Changes to a nanobody against an Erysipelotrichales HTH cro/C1-type domain-containing protein

The target is an HTH cro/C1-type domain-containing protein from Erysipelotrichales, possibly a single domain of it: MYLQKNFNYLKKKNNLTYRDIRSFLKCGTETINIVSNGDQNNVRIEIVVKLAELLNVSLDELVKIDLENLEKNT

The starting nanobody, numbered sequentially along the chain rather than by an antibody scheme: QVQLQESGGGLVQPGGSLRLSCAASGDISRFHIVGWYRQSPGKQRELVATIINGRPLNHVYSVKGRFTISRENAKNAWYLQMNSLKPEDTGVYYCHAINDNDVESWGQGTQVTVSS

Predicted complex (target, then binder):
Amino acid sequence: MYLQKNFNYLKKKNNLTYRDIRSFLKCGTETINIVSNGDQNNVRIEIVVKLAELLNVSLDELVKIDLENLEKNT
Amino acid sequence: QVQLQESGGGLVQPGGSLRLSCAASGDISRFHIVGWYRQSPGKQRELVATIINGRPLNHVYSVKGRFTISRENAKNAWYLQMNSLKPEDTGVYYCHAINDNDVESWGQGTQVTVSS
Repeated sequence: MYLQKNFNYLKKKNNLTYRDIRSFLKCGTETINIVSNGDQNNVRIEIVVKLAELLNVSLDELVKIDLENLEKNT
Repeated sequence: QVQLQESGGGLVQPGGSLRLSCAASGDISRFHIVGWYRQSPGKQRELVATIINGRPLNHVYSVKGRFTISRENAKNAWYLQMNSLKPEDTGVYYCHAINDNDVESWGQGTQVTVSS
């Protein structure tokens, strides 16, 4: 699962801060810490859906595809 | 609550361009997020473009670089420039905002129709 790697990659690529993402997701710091560097298996599905929307990727791309690696090969 | 009103929708040929405007009834300097969503009948509403502005302006857009969002705090407005329009861009476009207290505001929607 690539959720955490893709989150950190896309956040940097889009110049988003943690505050920006918390505001869009309407979540607390704990939720973002889990996504960013915690156990990505503990992220609620509603957060993953909102992240996919914010980061302009499909759920499959966000979770199943190593986006940084894919971009290097295209 | 701040009222949002879209304008600039209409009928356009494929390959054409439109510029949507969102006018707010009050000061938007404290809007952390401004954006545009769209919805076709029978489909889920989707984010089209957003500006997240809690710092120097950062701009994130979607739709493969064909659409550009911009913001004018002095006019209490933000815009969606839509280029290279395709029939699949047809839908109702809504402006959207979240202020510094995480309060959401939505416009009423403006129809965009790209006829083949």

All structures and shifts in binding described here are predictions, not measurements.

D102→R, in CDR3 of the starting nanobody, is predicted to strengthen binding. The aspartate only grazes target S23. The longer arginine lies against target R22, despite their like charges, and hydrogen-bonds to the backbone of target C27. Binder D100 also gains a salt bridge to target R19. These gains seem to outweigh the repulsion, and this design becomes the reference, the best so far and the base for further changes.

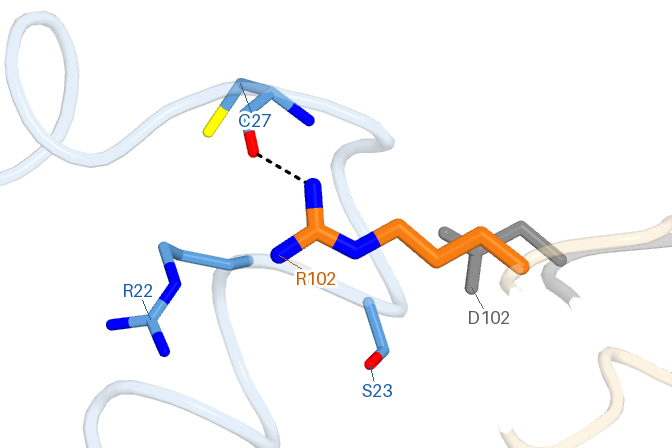
D102→R beside target R22, S23 and C27, with the old side chain in gray, the new one in orange and the target's residues in blue. Dashes in these pictures mark polar contacts in a single prediction; the text follows the consensus of the predictions, so the two can differ.

P56→Y + N58→V, in CDR2, ranks higher than the reference. Neither original residue has a steady hold on the target. The tyrosine rests against target N14, L16 and L54 and hydrogen-bonds to target N56 and the L54 backbone, while the valine also meets L54. The pose shifts: binder T50 and I52 reach target F24, and the backbone of binder L57 bonds to target N56. Binder L47 loses its backbone bond to target E53, and binder H59 leaves target N56. Better coverage of nonpolar surface is a likely explanation, and the pair is carried forward.

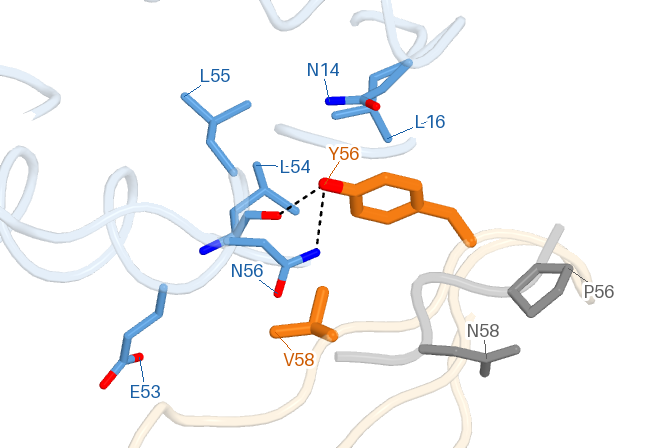
P56→Y + N58→V with target N14, L16, E53, L54, L55 and N56.

L57→I, in CDR2, is predicted to weaken binding sharply. The backbone hydrogen bond from this position to target N56 disappears, as does the bond from binder Y56 to the same residue. Isoleucine branches closer to the backbone than leucine, so it may disturb the loop's shape. The leucine stays.

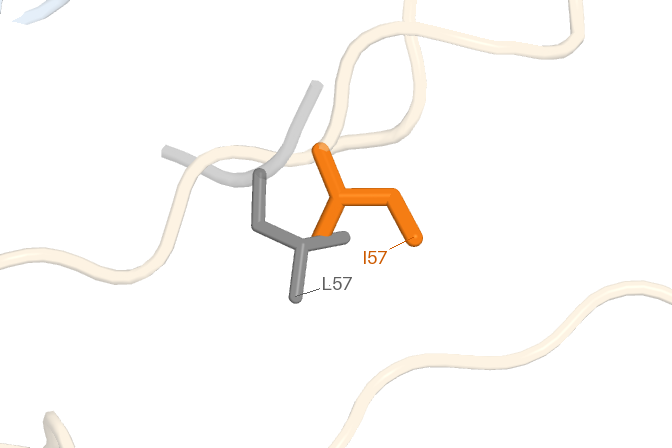
L57→I, with no target residue near enough to be drawn.

With I52→Q, also in CDR2, the design falls far behind in the prediction. The isoleucine sits against target D20 and F24, whereas the glutamine variant cannot be placed reliably on the target. A polar amide is probably a poor substitute for hydrocarbon beside the F24 ring. The reference stands.

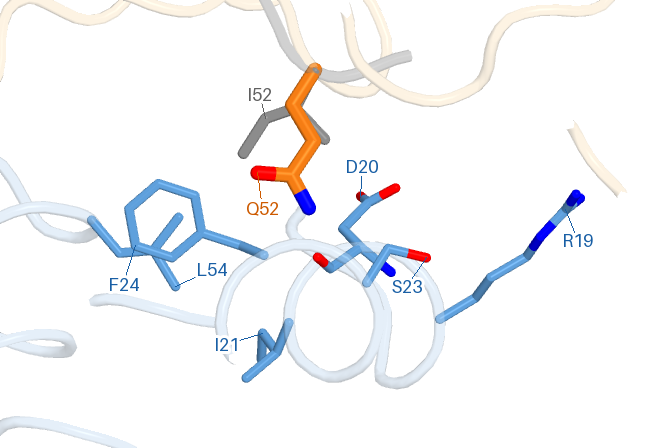
I52→Q laid onto the earlier design's pose, with target R19, D20, I21, S23, F24 and L54.

E104→D, in CDR3, ranks far lower. The glutamate lies along target K26 and forms a salt bridge with it, and with aspartate the binding mode becomes uncertain. The charge is the same but the side chain is one carbon shorter, which suggests that reach matters here. The glutamate is kept.

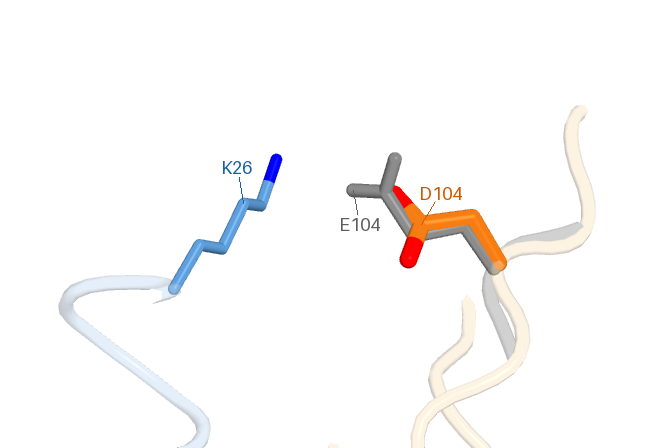
E104→D laid onto the earlier design's pose, with target K26.

V58→N + R102→D, restoring the starting residues at these positions, is predicted to destabilize the complex. The asparagine trades nonpolar contact with target L54 for hydrogen bonds to the backbone of target E53 and L54. The aspartate gives up the bond to target C27 but pairs with target R19 and bonds to target S23. Elsewhere, binder L47 regains its backbone bond to E53, binder H32 loses its bond to S23, and binder T50 and Y56 lose packing on target F24 and L54, respectively. The new polar contacts apparently do not repay the losses, and neither change is kept.

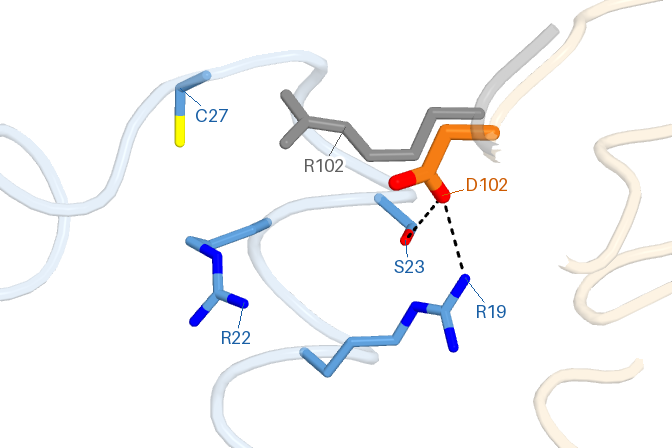
R102→D with target R19, R22, S23 and C27.

I33→L + I98→M, in CDR1 and CDR3, comes out ahead in the prediction. The leucine keeps contact with target S23 but not F24, which binder V58 now reaches. The isoleucine at 98 merely brushes target S23 and K26, whereas the longer, flexible methionine settles against both. Binder H32 loses its bond to S23, and binder E104 keeps its salt bridge to K26 but packs less closely. Better filling near K26 may help, though the effects of the two changes cannot be separated. This is the new reference.

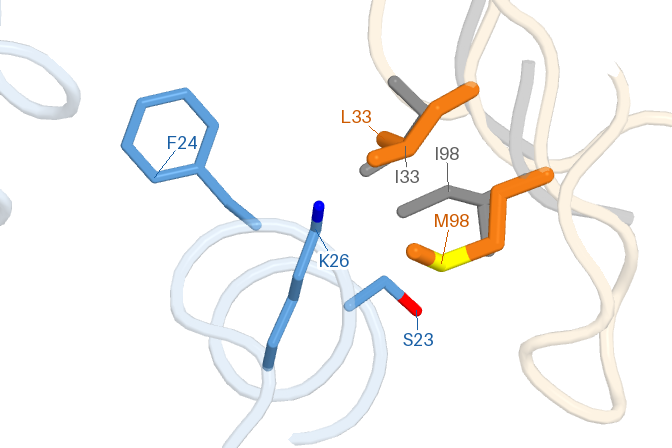
I33→L + I98→M with target S23, F24 and K26.

L33→S is predicted to weaken binding greatly. The leucine rests on target S23, while the serine makes no lasting contact. A small polar side chain probably leaves a gap where nonpolar bulk is needed, and L33 is retained.

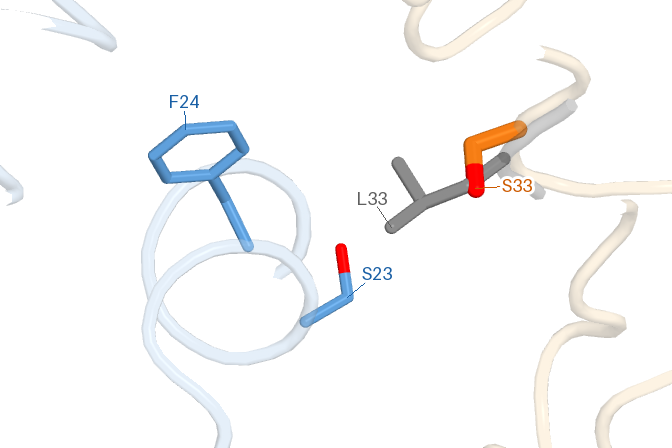
L33→S with target S23 and F24.

Y56→F + M98→I ranks lower. Phenylalanine preserves the ring's packing against target N14, L16 and L54, but it has no hydroxyl, and the hydrogen bonds to target N56 and the L54 backbone vanish. The isoleucine touches target K26 but not S23. Binder L57 loses its backbone bond to target N56, while binder Y37 gains a bond to K26. Either change could account for the decline, and both are dropped.

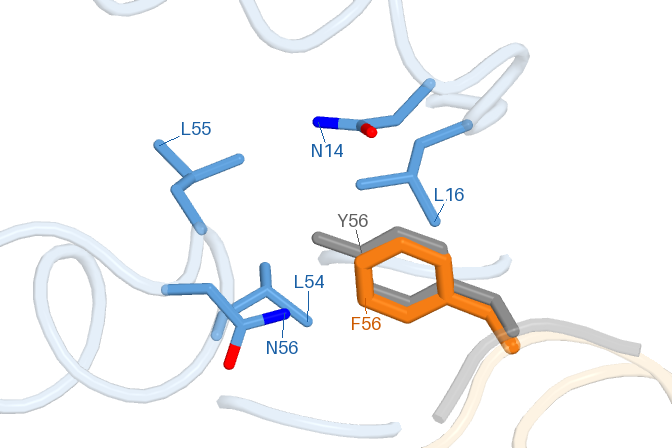
Y56→F with target N14, L16, L54, L55 and N56.

L33→F + N53→D comes out far behind in the prediction. The phenylalanine reaches target F24 as well as S23, and binder Y56 gains a bond to target N14. However, binder I52 loses F24, and binder M98 loses target S23 and K26. In CDR2, an asparagine that only skims target D20 gives way to a negative charge near that acid. Crowding by the ring, charge repulsion or both may be responsible. The reference is unchanged.

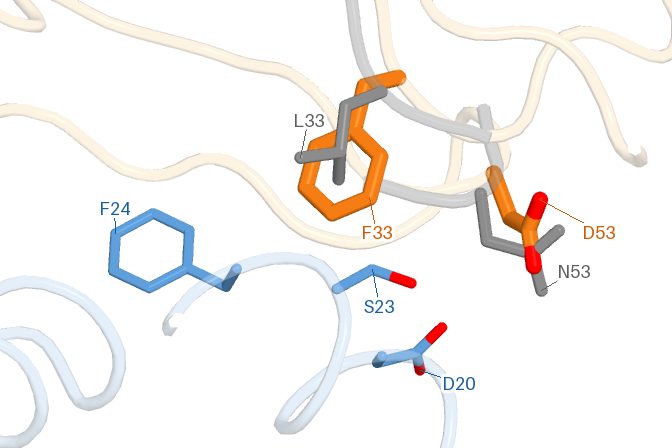
L33→F + N53→D with target D20, S23 and F24.

Y56→E + E104→D is predicted to destabilize the complex severely. No dependable pose emerges, so new contacts cannot be assigned. Glutamate replaces a ring that covers target L16 and L54 with a charge, and aspartate shortens the partner of target K26. Since E104→D alone already ranks far lower, this design says little about position 56. Neither change is adopted.

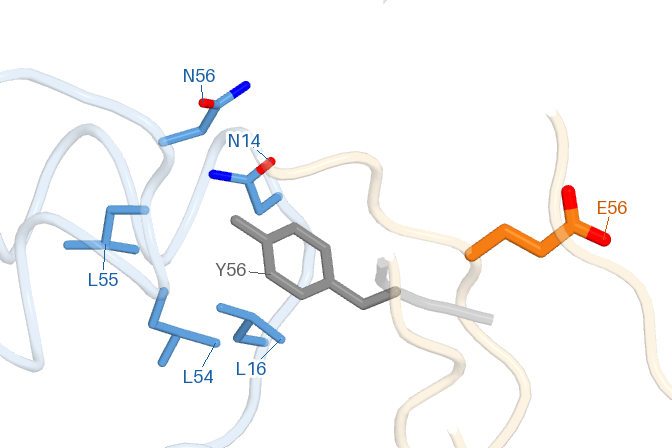
Y56→E with target N14, L16, L54, L55 and N56.

For L57→V + D100→S, the ranking is far lower. In the reference, L57 bonds through its backbone to target N56, and D100, in CDR3, only lightly touches target R19. The variant has no trustworthy placement. Valine branches near the backbone like the isoleucine tried earlier, and serine removes a charge complementary to R19, so either may contribute. Both are discarded.

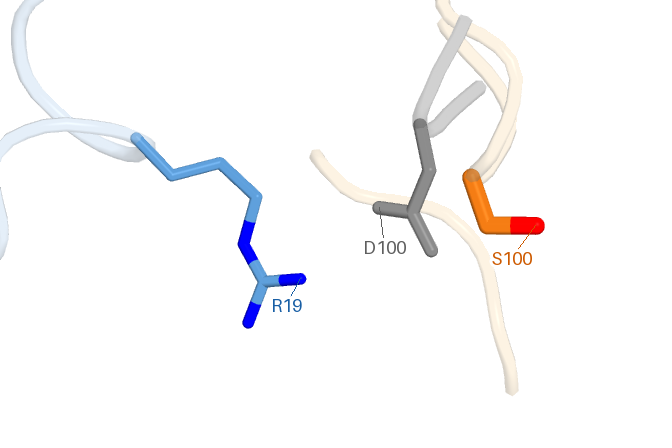
D100→S laid onto the earlier design's pose, with target R19.

H96→W, in CDR3, is predicted to stabilize the complex. The histidine has no persistent target contact, and the tryptophan only just reaches target K26. Binder Y37 gains a hydrogen bond to K26, and binder H32 regains its bond to target S23 while losing packing on target D20. The backbone bond from binder L57 to target N56 also goes, so it is evidently dispensable in this setting. The tryptophan's own contact explains little, and the large ring may act by positioning its neighbors. This design becomes the reference.

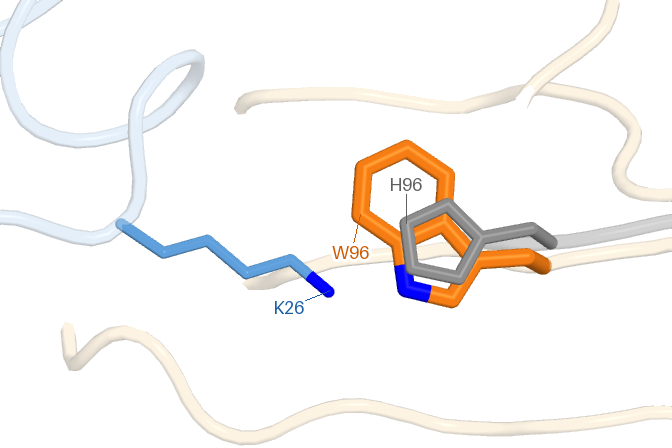
H96→W with target K26.

R55→P + V58→I, in CDR2, ranks far below the reference. The arginine forms a salt bridge with target D20, lies against target N15 and bonds to the backbone of target N14 and N15. Proline keeps none of this. The isoleucine touches target F24 and L54 just as valine does, while binder V60 leaves target E53 and binder H32 regains packing on D20. Losing the arginine is the likelier cause, though it is not tested alone. The pair is set aside.

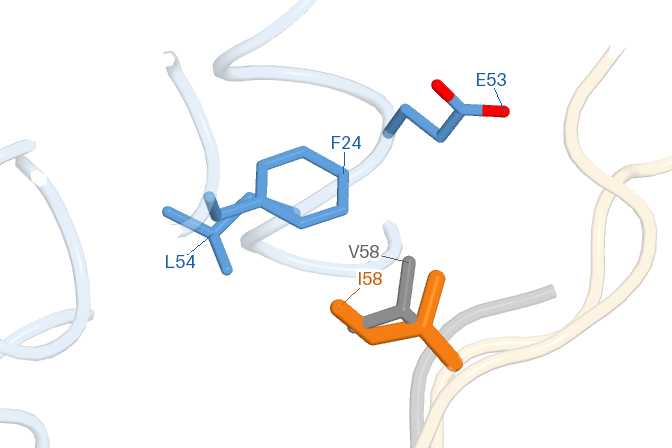
V58→I with target F24, E53 and L54.

L33→I + I52→R is predicted to weaken binding drastically. In the reference, L33 now touches target S23 and F24, and I52 touches target D20 and F24. The variant's position on the target is unresolved. Earlier references tolerate I33, so suspicion falls on the arginine: it could in principle pair with D20 but, like glutamine, it brings a polar group next to F24. The reference holds.

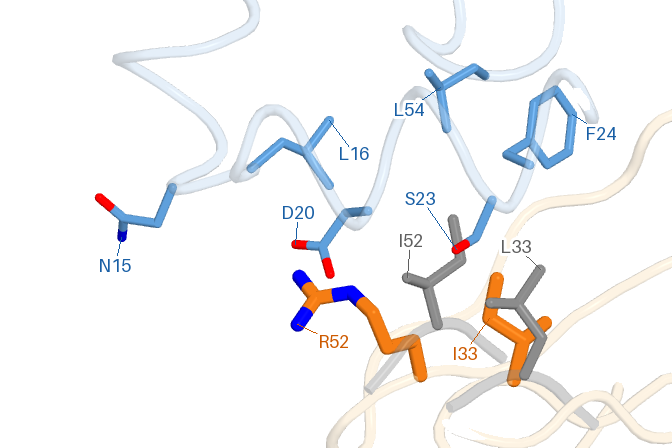
L33→I + I52→R laid onto the earlier design's pose, with target N15, L16, D20, S23, F24 and L54.

Y56→R + D100→V lands far behind in the prediction. Neither new residue holds on to the target, so the tyrosine's contacts with target N14, L16 and L54 are lost, along with the salt bridge that D100 makes to target R19 in the reference. The pose shifts: binder Y37 moves from target K26 to E53, binder N53 bonds to target S23, and binder H32 loses its contacts with target R19 and D20. The new contacts seem a poor exchange, and neither change is kept.

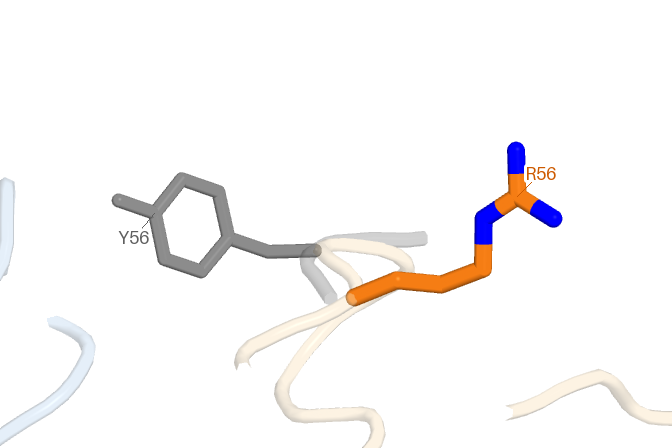
Y56→R with the old binder laid onto the new pose and no target residue near enough to be drawn.

The best design overall carries I33→L + P56→Y + N58→V + H96→W + I98→M + D102→R. It ranks far higher than the start, and its interface is predicted with confidence. Its sequence is: QVQLQESGGGLVQPGGSLRLSCAASGDISRFHLVGWYRQSPGKQRELVATIINGRYLVHVYSVKGRFTISRENAKNAWYLQMNSLKPEDTGVYYCWAMNDNRVESWGQGTQVTVSS

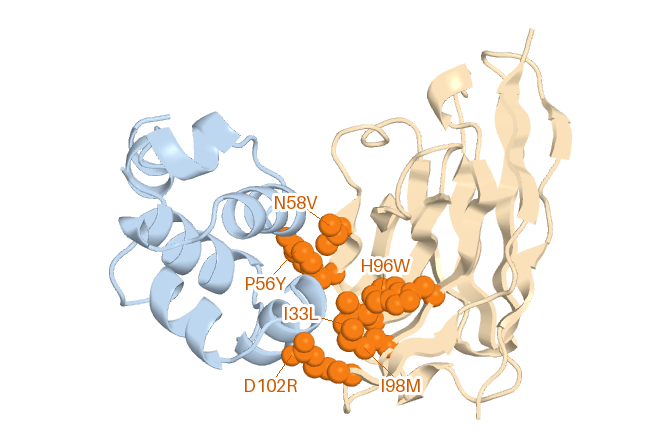
The whole final complex, with the target in pale blue, the binder in pale orange and the side chains that differ from the start as orange spheres.

The predictions favor a binder that covers the target's nonpolar F24, L16 and L54. Binder L33, L47, T50, I52 and V58 surround F24, with medium-sized aliphatic side chains preferred at 33 and 52. Tyrosine suits binder position 56, offering a ring for L16 and L54 together with a hydrogen bond to the L54 backbone.

Around this patch, the predictions favor polar partners with enough reach. Binder R55 pairs with target D20, binder D100 with target R19 and binder E104 with target K26, while binder H32 bonds to target D20 and S23. Target K26 also receives a hydrogen bond from binder Y37 and packing from binder M98, with the bulky W96 nearby. Arginine at binder position 102 reaches the backbone of target K26 and C27.

On the binder, the clearest things to avoid are serine at 33, glutamine at 52, isoleucine at 57 and the shorter acid at 104, each of which ranks far lower on its own. Paired changes also argue, less firmly, against phenylalanine at 33, a charge at 52 or 56, an acid at 53, valine at 57, and removing R55 or D100.